# Changing a minibinder against a bacterial YlxP-like protein

Target, a bacterial YlxP-like protein: MTIMVIGVGTATLRLAGARSLKDKRRVLKSILARLHNRFNVAAAEVDYQDSHQKAEVGIACVSTSGSHASQVLAAVMGFLEAEDAIELLAYHTELL

Starting binder: MSEVFSEEELEEIAARLRRYYLRKAAETYNPDEISVIVRYRPRRHRGRLSSEDDVIVRIIFRRNGVIITDYSAPISEFLSIR

Predicted complex (target, then binder):
Amino acid sequence: MTIMVIGVGTATLRLAGARSLKDKRRVLKSILARLHNRFNVAAAEVDYQDSHQKAEVGIACVSTSGSHASQVLAAVMGFLEAEDAIELLAYHTELL
Amino acid sequence: MSEVFSEEELEEIAARLRRYYLRKAAETYNPDEISVIVRYRPRRHRGRLSSEDDVIVRIIFRRNGVIITDYSAPISEFLSIR
């Protein structure tokens, strides 16, 4: 039985209030910093770098429990869903 | 603004998608439980109340009570499924 589980996720975000790439990056930096403060995850922008109103964020967590990894990823998505500066358009999580 | 789908229509869509993924999921994930939830986004995140992109489909595959995949996207990505 495995003693290490990796959970992965992607989230597609709309930043309707962002008016420039600089504006978008400021919003994402704040969100990513708060993600790192609240959850034990790696997270980064992984797509749509050339769009100021859209972003894709990749998330990974490591655990000894699939249940714990799934719960962490669900909590991250709940955090993103609750953020007023962004709109969570879609997400996908998977245990590896 | 009027909603594009009634609650009854959302339940019918959820049931149809669940049957579809029951047939397809054995090929890849072999889950023992599949949940499909179809609902409107929270009002604070909607661009317009009547848009199909304001309706979200969430598909959850579990095995032994553990979520092994969780996928959420606007209903427009699923409308080709009958």
């Amino acid at each position: 039985m495995t003693i290490m589980v990796i959970g992965v996720g992607t989230a597609t975000l709309r930043l309707a209030g962002a008016r420039s790439l600089k504006d978008k990056r400021r919003v994402l930096k704040s969100i990513l910093a708060r993600l790192h403060n609240r959850f034990n995850v790696a997270a980064a922008e992984v797509d749509y770098q050339d769009s100021h109103q859209k972003a894709e964020v990749g998330i990974a967590c490591v655990s000894t429990s699939g249940s714990h990894a799934s719960q962490v990823l669900a909590a991250v998505m709940g955090f993103l869903e609750a953020e007023d500066a962004i709109e969570l358009l879609a997400y996908h999580t998977e245990l590896l | 603004m009027s909603e594009v789908f009634s609650e009854e229509e959302l339940e019918e869509i959820a049931a149809r998608l669940r049957r579809y993924y029951l047939r397809k999921a054995a090929e890849t994930y072999n889950p023992d439980e599949i949940s499909v939830i179809v609902r409107y986004r929270p009002r604070r995140h909607r661009g317009r109340l009547s848009s199909e992109d304001d309706v979200i489909v969430r598909i959850i595959f579990r095995r032994n009570g553990v979520i092994i995949t969780d996928y959420s996207a606007p209903i427009s990505e699923f409308l080709s499924i009958r």

All structures and binding effects here are computed, not measured, and could be mistaken.

1. Binder S72, in the third strand, lies against target Y91 and shares a backbone hydrogen bond with it. Is changing S to A at position 72 worth it? Prediction: Probably, yes. A gain in binding over the starting design is expected. A72 keeps both contacts, so the likely benefit is that a methyl group suits the aromatic ring better than a polar hydroxyl does. This variant becomes the incumbent, the best design so far and the base for further changes.

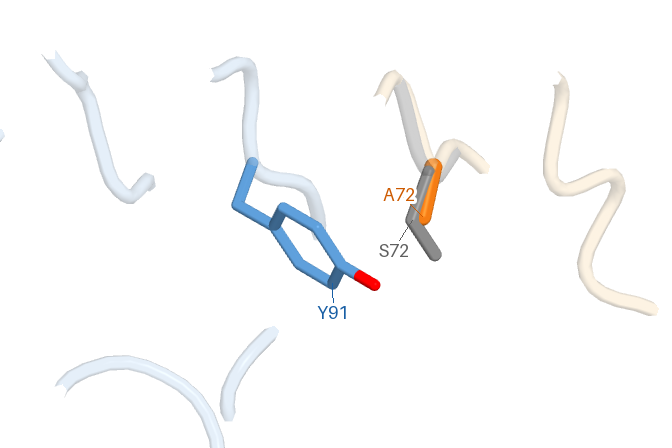
S to A at position 72 beside target Y91, with the old side chain in gray, the new one in orange and target residues in blue. In every panel, a dashed line is a polar contact in that particular model; the text goes by what most predictions agree on, which may be fewer bonds.

2. Binder R44, in a loop, hydrogen-bonds to the backbone of target E81. Binder D70 rests on target Y91, hydrogen-bonds to it and pairs with the backbone of target T93. How does a variant with R to H at position 44 and D to S at position 70 stack up against the incumbent? Prediction: Behind it on modelled binding. H44 has no stable contact. S70 adds bonds to T93 but leaves Y91, while binder R58 trades Y91 for a salt bridge with E81 and binder T69 loses its bonds to the target. Reduced contact with Y91 may be the cost, though either change could be responsible.

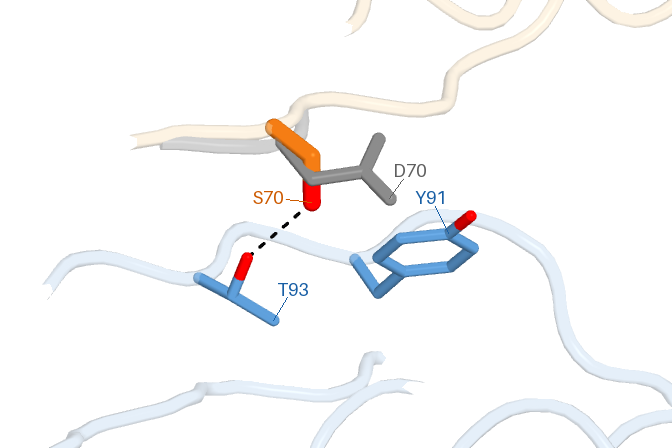
D to S at position 70, with target Y91 and T93.

3. Binder R44 bonds to the backbone of target E81, and the backbone of binder I67 bonds to target S70. With R to M at position 44 and I to W at position 67, would the binder lose grip? Prediction: Yes, its grip is expected to loosen. M44 makes no lasting contact, and W67 only grazes target S70 and L95. Methionine cannot donate arginine's side-chain hydrogen bond, and tryptophan may be too bulky here, but the two effects are not separated.

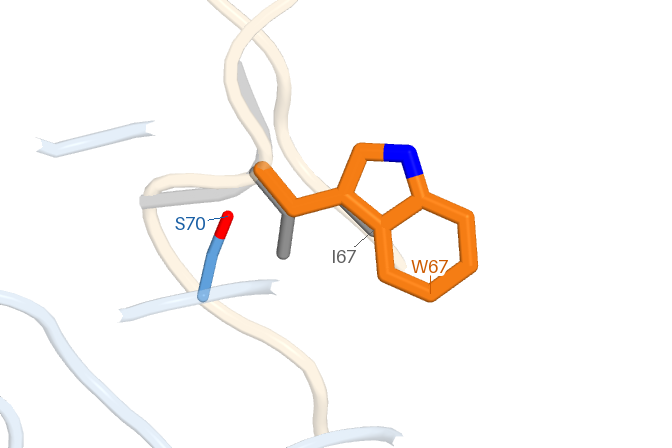
I to W at position 67, with target S70.

4. Binder R41, in the loop, forms a salt bridge with target E87 and bonds to the backbone of target L88. Binder I68 pairs backbones with target L95. Would R to L at position 41 with I to V at position 68 count as affinity maturation? Prediction: No, computed affinity erodes. V68 keeps the pairing, but L41 disengages and binder R44 loses its bond to target E81. Binder R48 takes over the salt bridge with E87. The rearranged loop or the smaller side chain at 68 could explain the decline.

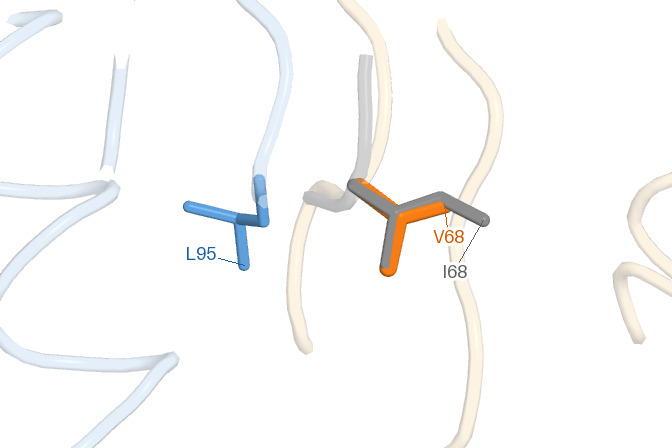
I to V at position 68, with target L95.

5. Binder H45, also in the loop, leans on target E87. Is it worth changing H to N at position 45? Prediction: Not for binding; no difference is expected. N45 sits against E87 too, which suggests that this contact does not require the histidine ring. The incumbent keeps H45.

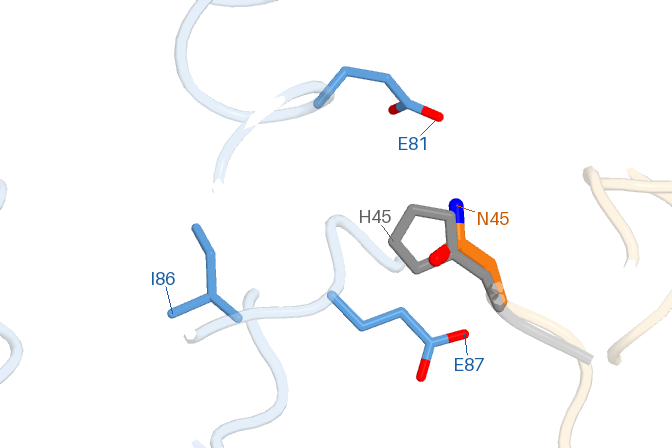
H to N at position 45, with target E81, I86 and E87.

6. Binder R44 bonds to the backbone of target E81, while binder H45 touches target E87. How does R to K at position 44 with H to N at position 45 compare with the incumbent? Prediction: Roughly level in computed binding, so neither change is kept. N45 stays on E87, and K44 just brushes target D84. The E81 bond therefore looks dispensable. Positive charge near this acidic patch may be what lysine preserves, although histidine and methionine at 44 each came with another change.

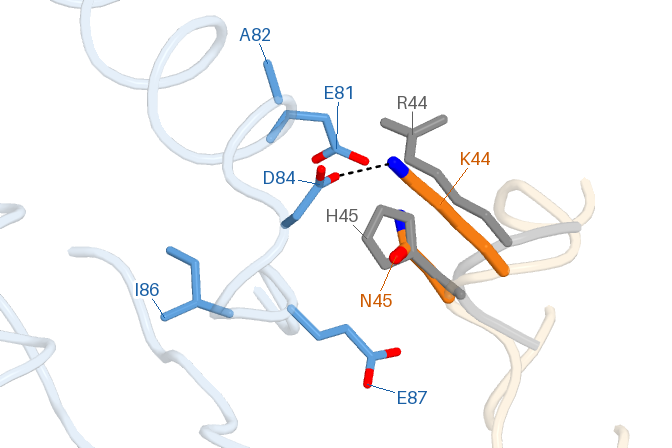
R to K at position 44 and H to N at position 45, with target residues including E81, D84 and E87.

7. Binder Y71, in the third strand, rests against target H92. If Y were changed to A at position 71, would the binder's hold weaken? Prediction: Yes, the modelled hold weakens. A71 still touches H92, but binder T69 loses its hydrogen bonds to H92 and the backbone of target T93. A methyl group probably covers the target's histidine less well than a ring does.

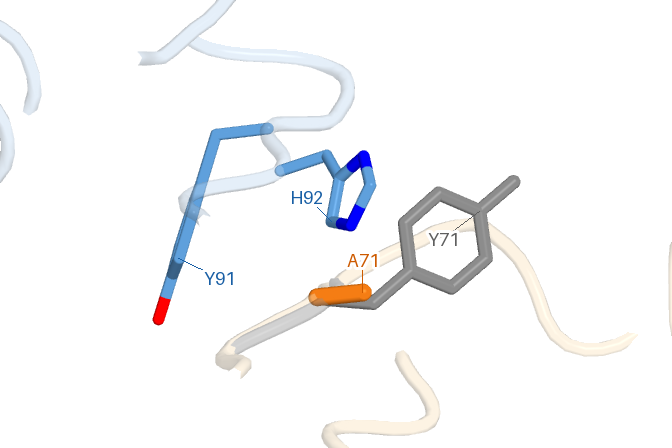
Y to A at position 71, with target Y91 and H92.

8. Binder R41 engages target E87 and the L88 backbone, and binder A73, in the third strand, lightly touches target L89 and A90. Would R to N at position 41 with A to V at position 73 mature affinity? Prediction: No, affinity is predicted to fall sharply. V73 presses against A90, and N41 has no stable partner. Binder R44, H45 and T69 also lose contacts with target E81, E87 and H92, respectively. The branched valine may shift the strand as the shorter N41 releases the loop, but neither change is tested alone.

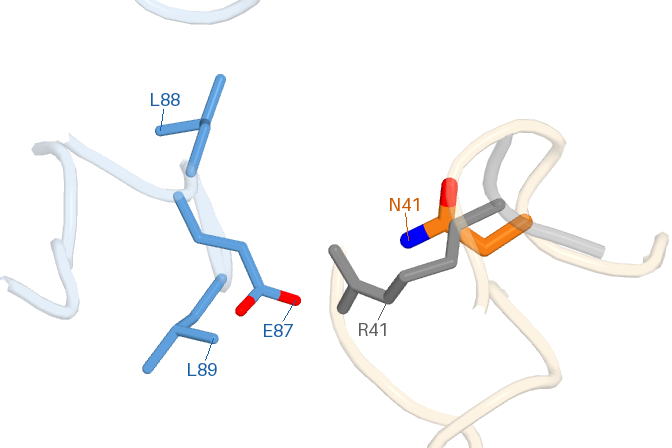
R to N at position 41, with target E87, L88 and L89.

9. Binder E12, in the first helix, has no regular contact with the target, while binder T69 hydrogen-bonds to target H92 and the T93 backbone. Are E to R at position 12 and T to V at position 69 worth making? Prediction: Probably, yes; stronger binding is expected. R12 stays off the target, V69 only skims target H92, T93 and E94, and binder V66 loses touch with target S67. The contacts do not explain the gain, though valine's preference for strands or the altered charge might contribute. Both changes enter the incumbent.

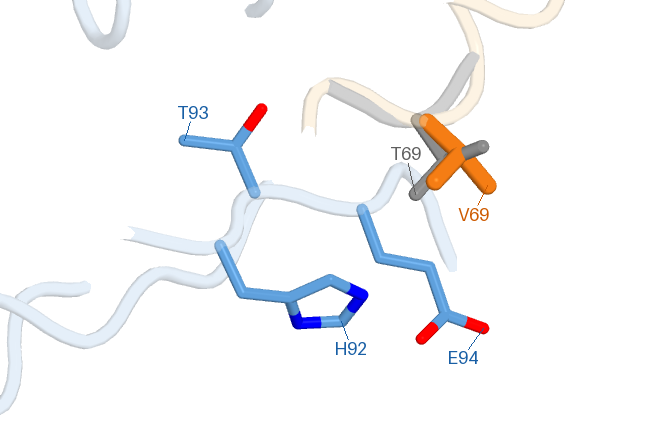
T to V at position 69, with target H92, T93 and E94.

10. Binder I68 and D70 pair with the backbones of target L95 and T93, and D70 also touches and bonds to target Y91. Where does a variant with I to N at position 68 and D to S at position 70 stand against the incumbent? Prediction: Far behind it on expected binding. No reliable bound arrangement emerges, so new contacts cannot be read. Asparagine favors strands less than isoleucine and may unsettle the pairing, while serine may again give up Y91.

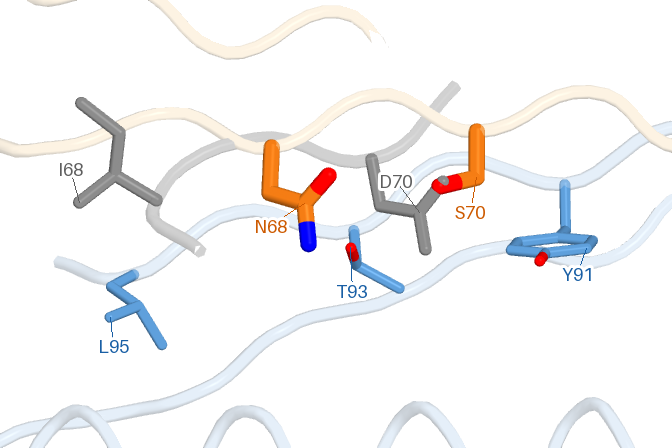
D to S at position 70 and I to N at position 68, with target Y91, T93 and L95.

11. Binder P42, in the loop, grazes target E81, and the backbone of binder I67 bonds to target S70. Would P to N at position 42 with I to S at position 67 loosen the binder's grip? Prediction: No, the modelled grip stays about the same. N42 makes no steady contact, S67 brushes target S70 and L95, and binder V66 regains target S67. Neither original side chain appears essential, and the incumbent stands.

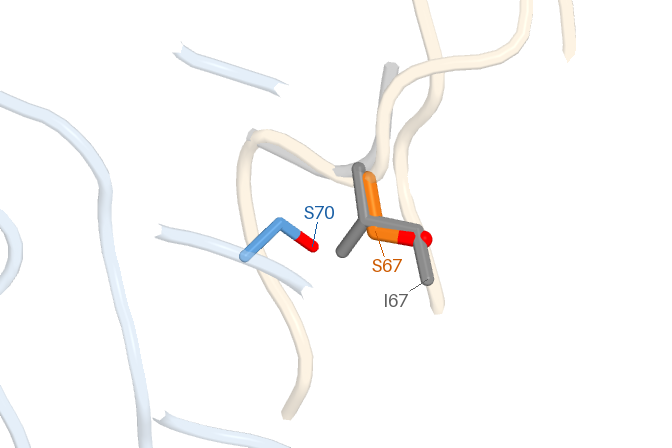
I to S at position 67, with target S70.

12. Binder R41 now bonds to the backbones of target L88 and L89 and lies along L89, while binder loop residue L49 touches target R14. Would R to L at position 41 with L to R at position 49 be affinity-maturing? Prediction: No, computed affinity stays about flat, and neither change is kept. Both new residues are disengaged. Binder H45 leaves target E87, and binder V66 picks up target S67. The contacts of R41 thus seem expendable in this setting, which cautions against blaming position 41 alone for the earlier losses.

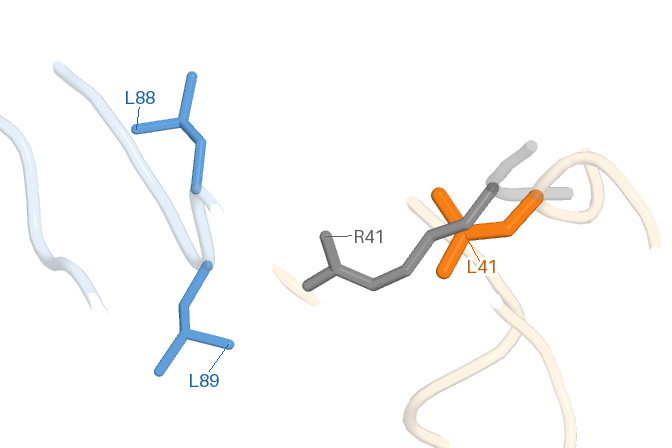
R to L at position 41, with target L88 and L89.

13. Binder R48 has no settled partner on the target, and binder V69 skims target H92, T93 and E94. Is there value in changing R to I at position 48 and V to S at position 69? Prediction: Not for binding, which is expected to stay similar. I48 remains unengaged, and S69 restores a hydrogen bond to H92. That bond may only repay the cost of taking a hydroxyl out of water. The incumbent is unchanged.

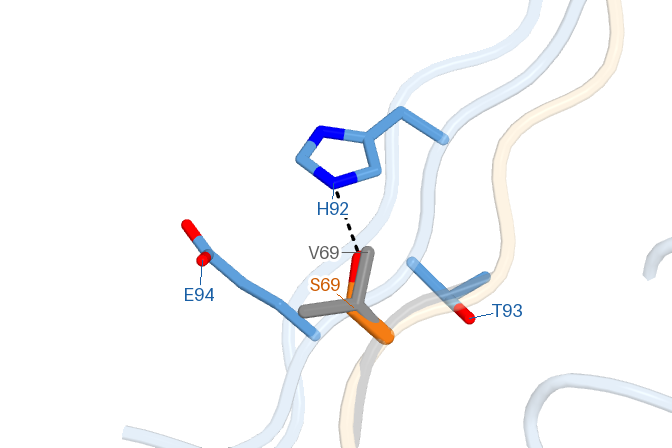
V to S at position 69, with target H92, T93 and E94.

14. Binder F5, in a loop near the chain's start, makes no lasting target contact, and binder Y71 rests on target H92. How does F to Y at position 5 with Y to H at position 71 measure up to the incumbent? Prediction: Ahead of it in modelled binding. H71 keeps the packing on H92 and adds a hydrogen bond, while binder R48 comes near the like-charged target R14. Since Y5 stays off the target, the new bond is the likelier explanation, though it is not isolated. Both changes are carried forward.

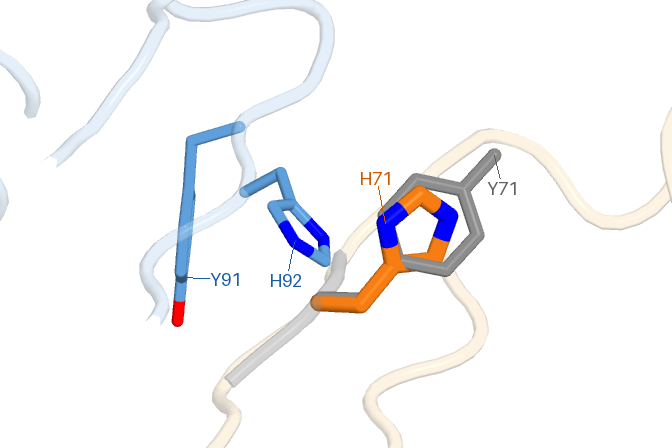
Y to H at position 71, with target Y91 and H92.

15. Binder H71 touches and bonds to target H92, and binder A72 lies against target Y91 with their backbones paired. Would H to Y at position 71 with A to S at position 72 cost the binder grip? Prediction: Yes, a looser grip is expected. Y71 keeps the packing without the hydrogen bond, and S72 keeps both Y91 contacts. Binder R41 and H45 no longer lean on target L89 and E87. This double reversal fits a preference for a hydrogen-bonding ring at 71 and a nonpolar residue at 72, without apportioning the loss.

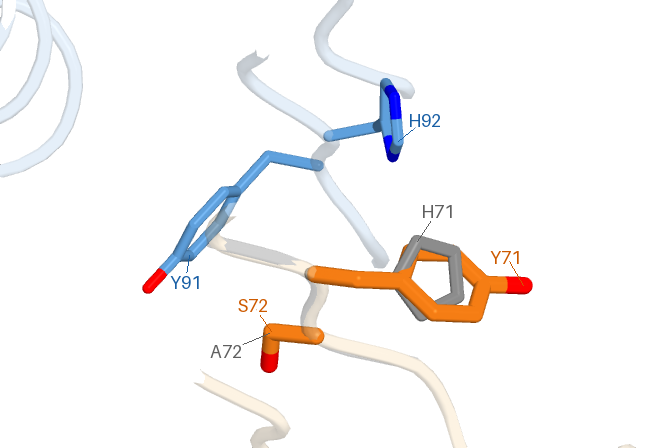
A to S at position 72 and H to Y at position 71, with target Y91 and H92.

16. Neither binder V4, in the opening loop, nor binder S35, in the first strand, steadily touches the target. Would V to L at position 4 with S to E at position 35 improve affinity? Prediction: No, computed affinity is essentially flat. Both new residues remain outside the interface, which probably explains the result. Binder R48 moves away from target R14 with no evident benefit, and the incumbent stays.

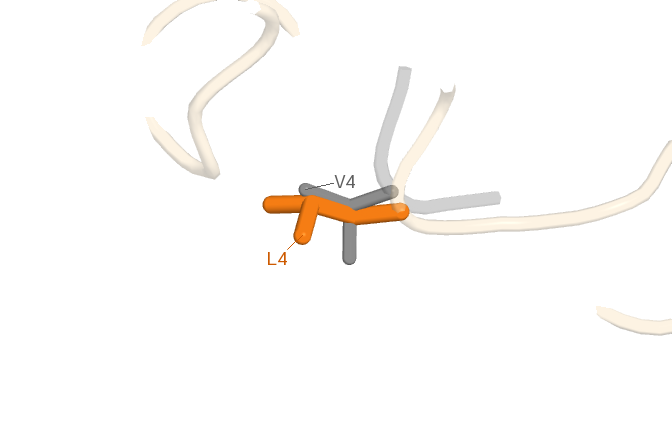
V to L at position 4, with no target residue close enough to draw.

17. Binder L49 has no persistent target contact in the incumbent. Is changing L to D at position 49 worthwhile? Prediction: Not for binding; little difference is expected. D49 finds no partner either, binder R41 stops leaning on target L89, and binder R48 is no longer close to target R14. Position 49 seems tolerant of either charge, and the change is not kept.

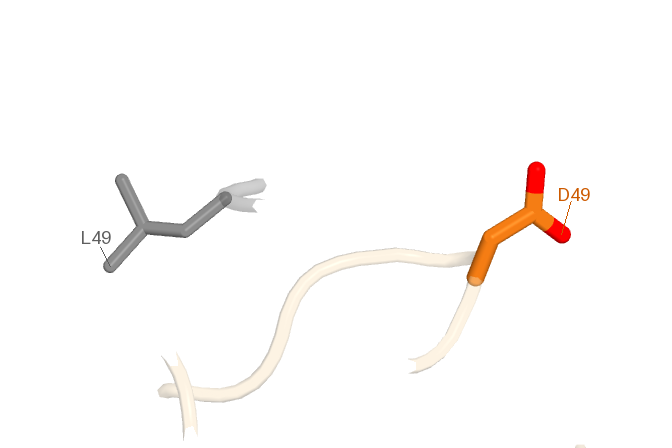
L to D at position 49, with the old binder laid onto the new pose and no target residue close enough to draw.

The best design overall is variant 14: MSEVYSEEELERIAARLRRYYLRKAAETYNPDEISVIVRYRPRRHRGRLSSEDDVIVRIIFRRNGVIIVDHAAPISEFLSIR

It carries F to Y at position 5, E to R at position 12, T to V at position 69, Y to H at position 71 and S to A at position 72. Its predicted binding is far better than the starting design's, and its interface is modelled with confidence.

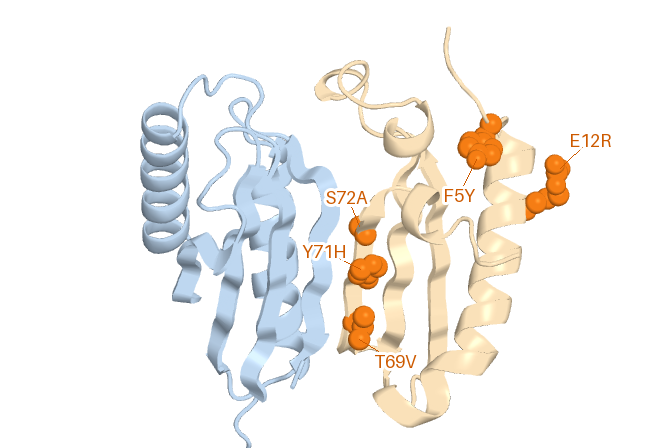
The whole final complex, with the target in pale blue, the binder in pale orange and side chains that differ from the start as orange spheres.

What does this target want from a binder? The predictions favor a strand laid alongside the target's own, with binder positions 68, 70 and 72 bonding backbone to backbone with target L95, T93 and Y91. They favor small, nonpolar alanine over serine at 72, and a ring at 71 against target H92, probably best a histidine that can also hydrogen-bond. Isoleucine at 68 and aspartate at 70 are worth keeping, the latter joining binder R58 in bonding to target Y91, although both were only replaced alongside other changes. Position 69 needs no hydrogen bond.

Around that strand in the final model, binder Y29 bonds to target E94, binder V66 lies on target G66 and S67, and binder R41 and R44 form salt bridges with target E87 and D84. Positive charge plausibly suits that acidic patch, but individual loop contacts can be lost at little predicted cost. The predictions argue against alanine at 71 and serine at 72. Less certainly, because the evidence comes from paired changes, they also discourage serine at 70, smaller or polar residues at 68, extra bulk at 67 or 73, and removing the charge at 44.